Ranking minibinder variants against a DUF1659 protein

This site on a DUF1659 domain-containing protein from Thermotogales poses a mixed chemical problem. Aliphatic and aromatic side chains lie among lysines, arginines and polar backbone groups, across helix, strand and loop. A binder has to fit that uneven surface while paying for any water it strips from polar atoms.

Target sequence: MKRLVLRWVVGFDENNEPIYRRQNITVSDAFSPENAQTVVSILDKYSKYMCESAQIVTTESVGDGL

Starting minibinder, 91 residues: NNGTSVTEEGGIRTLRQTVRLGGEERELFIRYSTGASRAAVLRIYREFVRLMDEFIRIIEESAKDKEDVAEFKRQVEAFKEALREAALAAQ

All structures and effects on binding described here are computed, and none is measured. Each trial mutates the incumbent, meaning the best design so far, and is compared with it. Mutations are always in the binder.

Trial 1. E47R reverses a charge on the binder's first helix, where E47 forms a salt bridge with target K45. Predicted affinity falls, and the starting design remains the incumbent. The variant cannot be placed reliably on the target, so its contacts are unknown, but repulsion between arginine and lysine is a plausible cause.

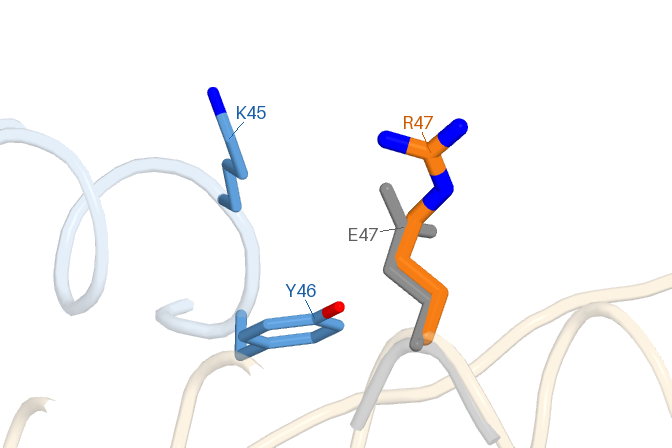
E47R beside target K45 and Y46, with the old side chain gray, the new one orange and target residues blue. Dashes in these pictures mark polar contacts in a single prediction; the description keeps to bonds found in a majority of the models.

Trial 2. F29M and I30V alter the third strand, and F48W the first helix. F29 makes a backbone hydrogen bond with target Y46 and lies against target K48, while I30 and F48 both touch Y46. The variant is predicted to bind far more weakly and is dropped. No dependable binding geometry emerges. Disturbed packing around Y46 is a reasonable guess, though no single mutation can be blamed.

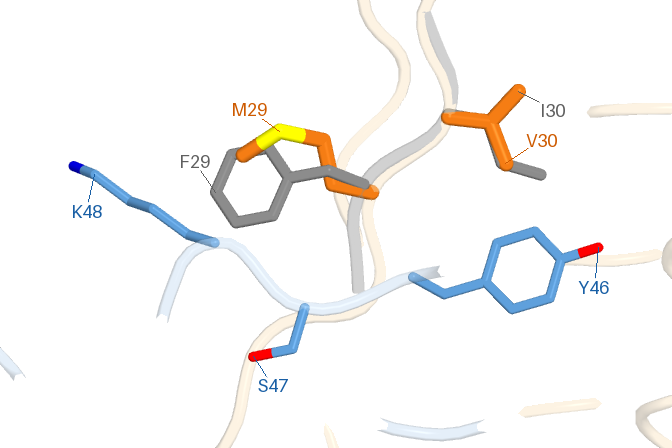
F29M and I30V laid onto the earlier design's pose, near target Y46, S47 and K48.

Trial 3. L51A, S62V and A63S change the first helix and the following loop. L51 contacts target I42, K45 and Y46; S62 touches target V27 and F31 and bonds to the S28 backbone; A63 grazes target T26. The modelled interface deteriorates, so the incumbent stays. The variant's placement is uncertain. Lost leucine packing or a β-branched valine in a helix could each contribute.

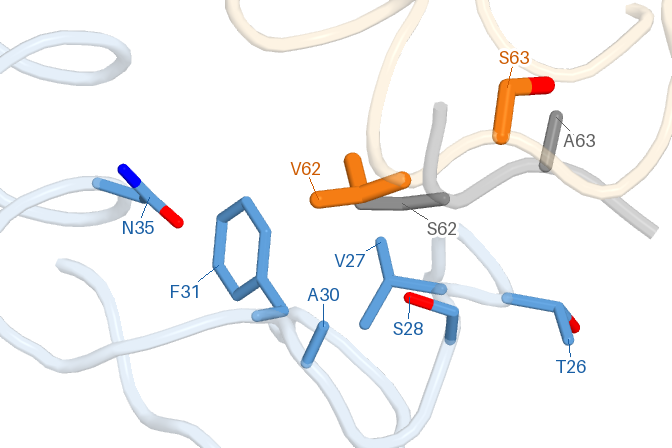
S62V and A63S with target T26, V27, S28 and F31.

Trial 4. S62Y puts an aromatic ring at the end of the first helix, where serine meets target V27, S28 and F31. Predicted affinity rises sharply, and this becomes the incumbent. Y62 keeps the backbone bond to S28 and rests against target A30, F31 and N35. Binder K64 gains a backbone bond with target T26 and contact with S28, although binder E47 loses its salt bridge. The larger side chain probably covers surface that serine cannot reach and steadies the adjoining loop.

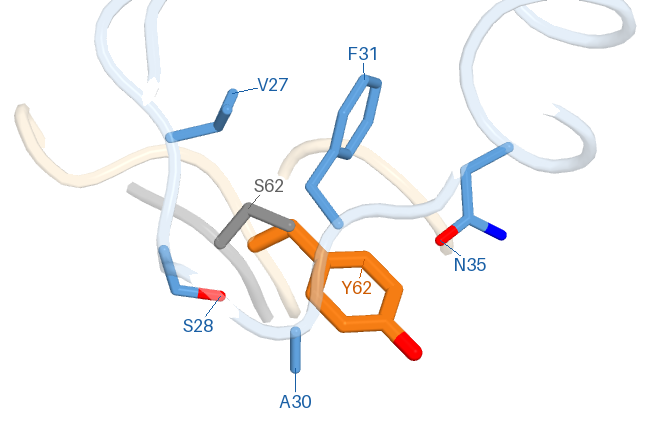
S62Y among target V27, S28, A30, F31 and N35.

Trial 5. R26M and F29E both lie on the third strand. R26 sits near the like charge of target R21, and F29 contacts target Y46 and K48. This variant is predicted to bind more tightly, and both mutations carry forward. M26 nestles against target W8 and L43, while E29 keeps only the backbone bond to Y46. Binder E27 gains a backbone bond and a salt bridge with K48, while binder E24 loses its salt bridge to R21. Trading repulsion for nonpolar packing may help, but the two mutations are not separated.

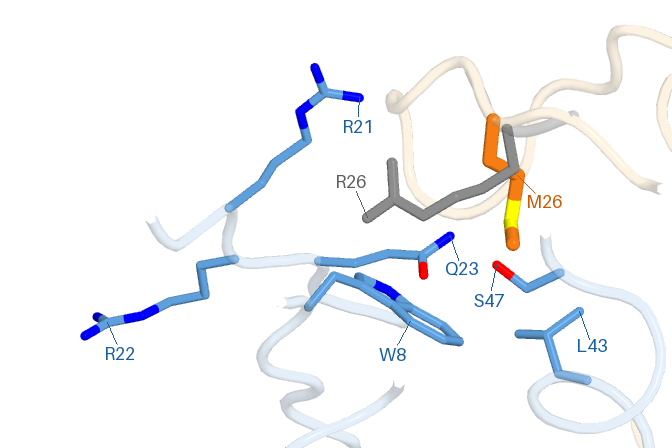
R26M with target W8, R21 and L43.

Trial 6. F48V shrinks a first-helix residue that leans on target Y46. Predicted affinity falls, and phenylalanine stays. V48 still touches Y46, and binder M52 now does too, so the contacts alone do not explain the loss. Valine may cover the ring less fully or suit the helix less well.

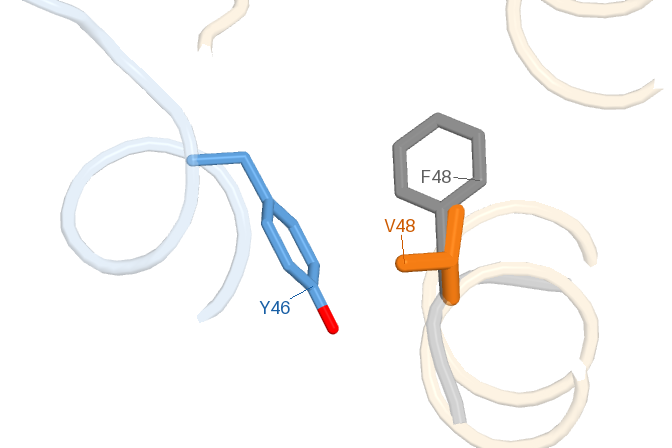
F48V beside target Y46.

Trial 7. G22A adds a methyl group to a loop that only brushes target N24 and I25. The modelled interface deteriorates, and the mutation is discarded. Yet A22 now contacts I25, and binder I59 gains contact with target V39. The cost may instead lie in the backbone, since glycine allows turn conformations that strain alanine.

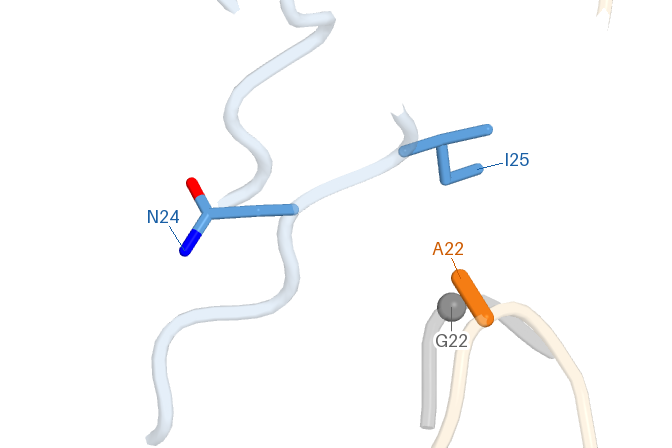
G22A next to target N24 and I25.

Trial 8. E29V changes the third strand, while F55A and I59L change the first helix. E29 bonds to the backbone of target Y46, F55 covers target V39, I42 and L43, and I59 scarcely reaches V39. Predicted affinity rises, and all three enter the incumbent. V29 keeps the backbone bond and adds contact with target K48, A55 touches only I42, and L59 settles against V39. Binder E54 loses contact with I42. Redistributing bulk may let the helices fit more comfortably, though the strand mutation could also account for the gain.

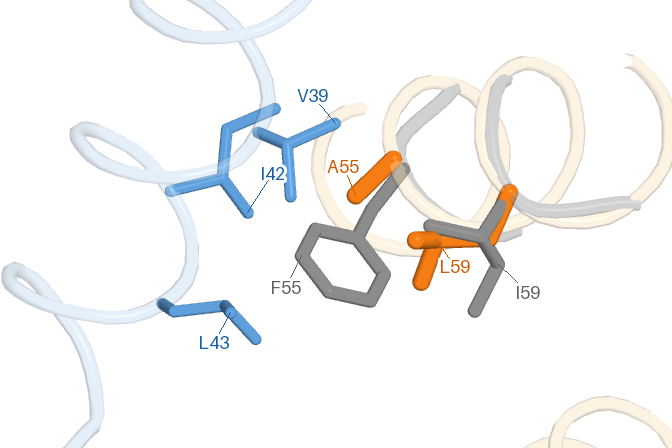
F55A and I59L facing target V39, I42 and L43.

Trial 9. G22A is paired with Y62G. G22 skims target N24 and I25, while Y62 engages target S28, A30, F31 and N35. The pair is predicted to bind much more weakly and is rejected. There is no trustworthy complex to inspect. G22A is unfavorable alone, but the larger drop suggests an added cost from removing the side chain at 62 and loosening the helix end.

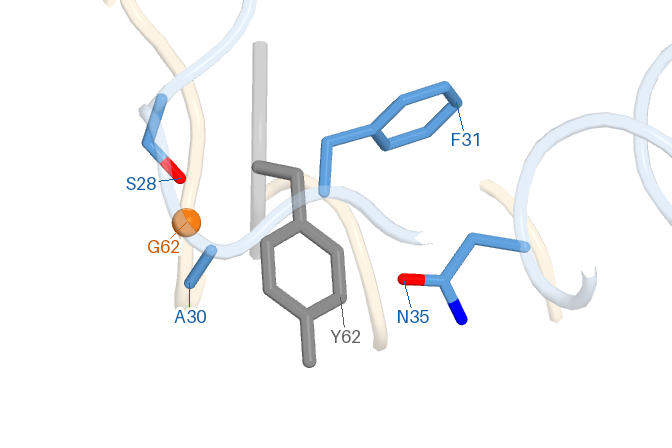
Y62G laid onto the earlier design's pose, with target S28, A30, F31 and N35.

Trial 10. E24F, E47L and E54R replace three glutamates. On the third strand, E24 touches target Q23; on the first helix, E47 grazes target K45 and Y46, and E54 meets target T38. Predicted affinity is essentially unchanged, so the incumbent stands. F24 spreads over target W8, V10, R21, Q23 and Y49, and binder G22 gains a backbone bond with target N24. L47 and R54 keep their predecessors' contacts. A broader footprint evidently need not bring a net gain.

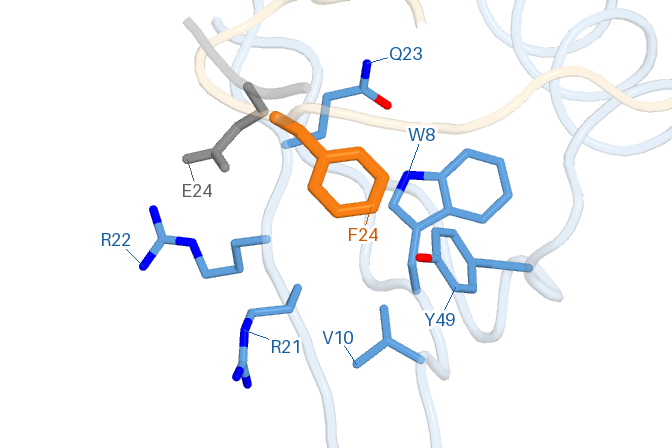
E24F with target W8, V10, R21, Q23 and Y49.

Trial 11. T7D, L28F and L51D span the first strand, third strand and first helix. T7 has no persistent target contact, L28 touches target Y46, and L51 lies against target I42, K45 and Y46. The modelled interface holds level, and none is kept. D7 stays clear of the target, while F28 reaches target L43 as well as Y46. D51 still touches I42, hydrogen-bonds to Y46 and forms a salt bridge with K45, which also pairs with binder E47 again. These interactions may offset the cost of partly burying a charge.

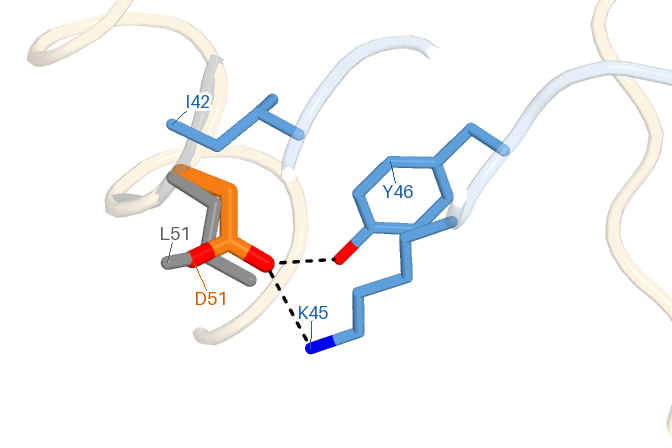
L51D beside target I42, K45 and Y46.

Trial 12. E24F now accompanies Y62Q. E24 contacts target Q23, and Y62 contacts target S28, A30, F31 and N35. Predicted affinity stays about the same, leaving the incumbent in place. F24 makes the same broad contacts as before, the bond from binder G22 to target N24 returns, and binder M26 reaches target S47 and Y49. Q62 keeps the S28 backbone bond, touches A30 and F31, and adds hydrogen bonds to S28 and the F31 backbone. A long polar side chain may therefore substitute for the ring, unless F24 masks a loss.

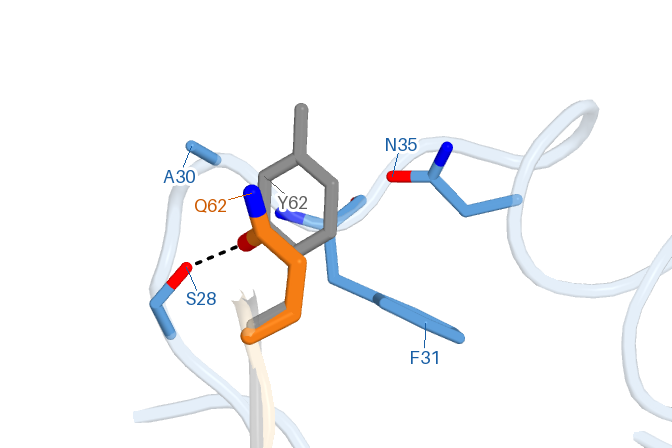
Y62Q among target S28, A30, F31 and N35.

Trial 13. I30V, E54R and Y62F alter residues that touch target Y46, T38 and the patch around F31, respectively. The variant is predicted to bind about as tightly as the incumbent and is not adopted. V30 retains Y46, R54 touches target I42 as well as T38, and F62 reproduces the tyrosine's contacts. This suggests that the hydroxyl is dispensable.

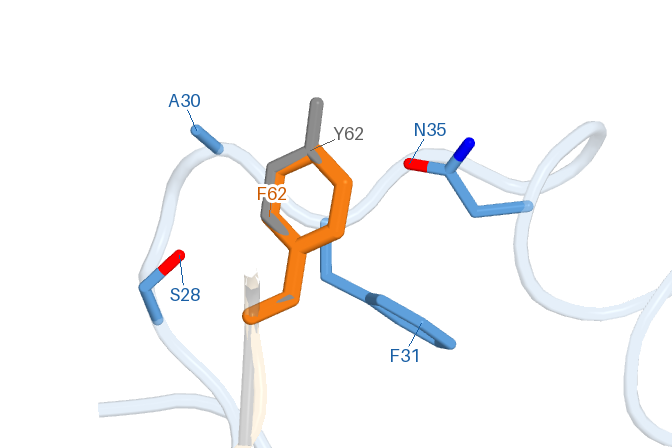
Y62F with target S28, A30, F31 and N35.

Trial 14. I58V trims a first-helix residue lying on target N35, T38 and V39, and F72I changes a second-helix residue that just reaches target L43. Predicted affinity hardly moves, and the incumbent stays. V58 keeps N35 and V39 but loses T38, while I72 has no lasting target contact. The lost contacts appear to be peripheral.

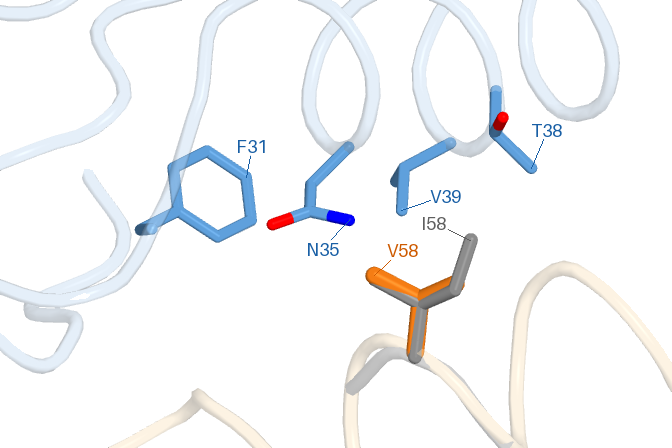
I58V near target F31, N35, T38 and V39.

Trial 15. Y32F, Y45R and A55L come together. Neither tyrosine, on the third strand and first helix respectively, consistently meets the target, while A55 touches target I42. The modelled interface is comparable, and nothing carries forward. F32 and R45 remain uninvolved. L55 covers target V39, I42 and L43, and binder M52 gains target Y46, but binder L59 loses V39. Positions 55 and 59 seem to compete for the same surface.

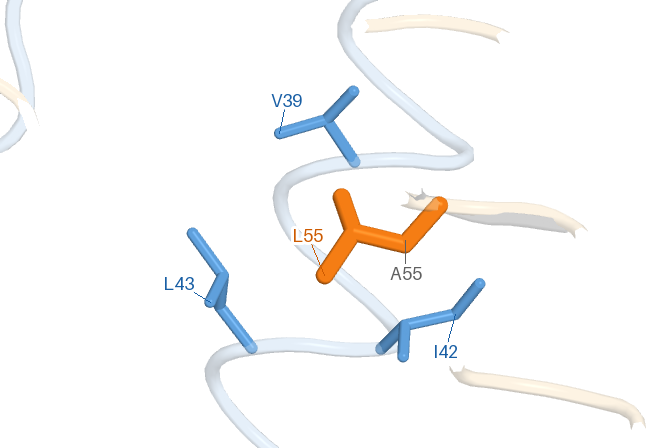
A55L facing target V39, I42 and L43.

Trial 16. L21V and E27I change the second and third strands. L21 makes a backbone hydrogen bond to target Q23 and touches target I25 and L43, while E27 holds target K48 through packing, a backbone bond and a salt bridge. Predicted affinity is steady, so the incumbent remains. Both backbone bonds survive, and binder E54 gains target I42. The L43 contact and the salt bridge disappear, which suggests that neither is essential.

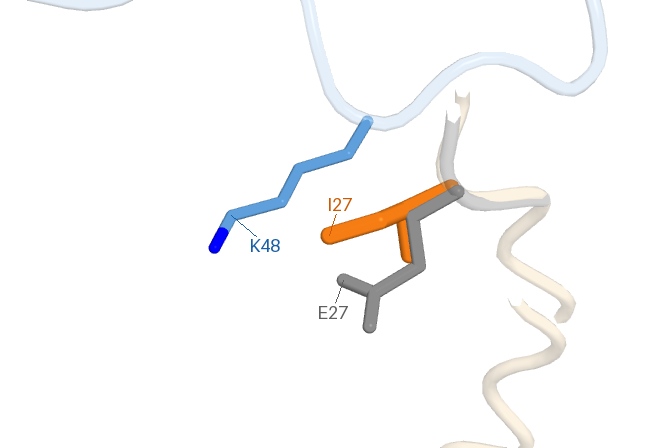
E27I beside target K48.

Trial 17. E24D, E54G and L59K replace residues touching target Q23, T38 and V39, respectively. Predicted affinity falls steeply, and the variant is set aside. Its position on the target is unresolved. Lysine would bring a charge to a nonpolar patch and glycine could destabilize the helix, but neither effect is isolated, and E24D may contribute.

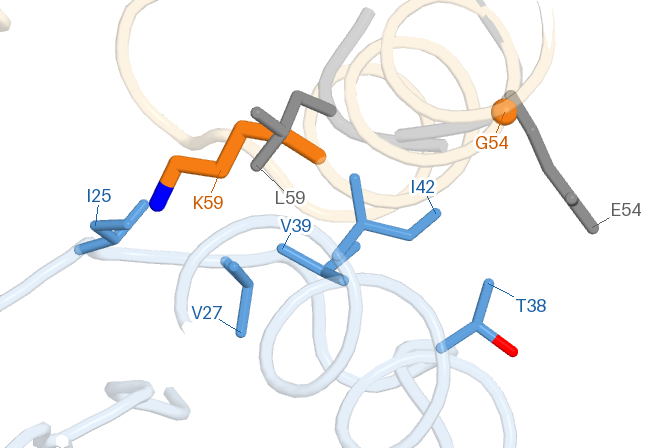
L59K and E54G laid onto the earlier design's pose, near target I25, V27, T38, V39 and I42.

Trial 18. A55Y places an aromatic ring where alanine touches target I42. The modelled interface deteriorates greatly, and alanine stays. Y55 reaches target V39, I42 and L43, and binder E24 gains target R21, but binder I58 loses target N35 and binder L59 loses V39. Leucine reaches the same three residues without a net penalty in trial 15, so the rigid ring may wedge the helices apart, or its hydroxyl may be buried without a partner.

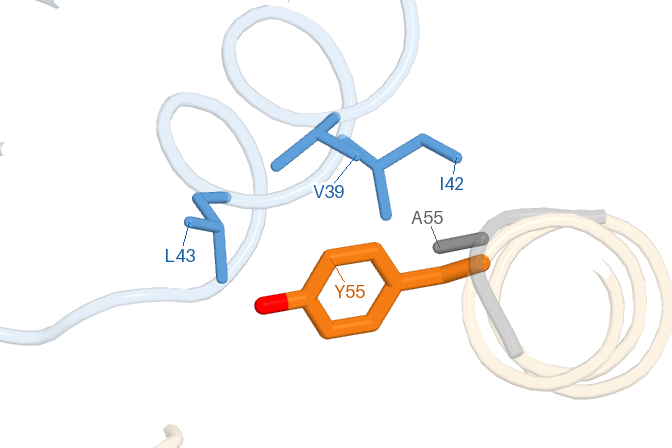
A55Y with target V39, I42 and L43.

The best design overall is the trial 8 variant. It differs from the start by R26M, F29V, F55A, I59L and S62Y, and is predicted to bind far more tightly, with a confidently modelled interface.

Final sequence: NNGTSVTEEGGIRTLRQTVRLGGEEMELVIRYSTGASRAAVLRIYREFVRLMDEAIRILEEYAKDKEDVAEFKRQVEAFKEALREAALAAQ

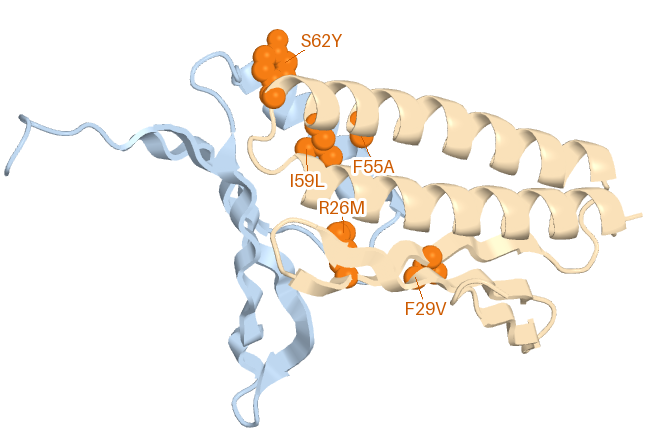
The whole final complex, with the target pale blue, the binder pale orange and side chains that differ from the start as orange spheres.

The predictions most clearly favor a side chain at binder position 62 long enough to cover target A30 and F31. Tyrosine has direct support, while phenylalanine and glutamine are tolerated alongside other mutations. Along the target helix, they favor nonpolar residues at binder 58 and 59 against V39, with alanine or leucine at 55 against I42.

Target Y46 is surrounded by binder L28, I30, F48 and L51. Phenylalanine is preferred to valine at 48, while 51 can apparently take an aspartate that finds polar partners. Binder M26 offers a neutral, flexible side chain to target W8 and L43. Backbone hydrogen bonds at binder 21, 27, 29, 62 and 64 tie down target Q23, K48, Y46, S28 and T26, respectively.

The predictions disfavor tyrosine at binder 55, arginine at 47 and alanine in place of G22. With less certainty, since these come in combinations, they also argue against glycine at 62 or 54, lysine at 59, and the joint F29M, I30V and F48W change around target Y46.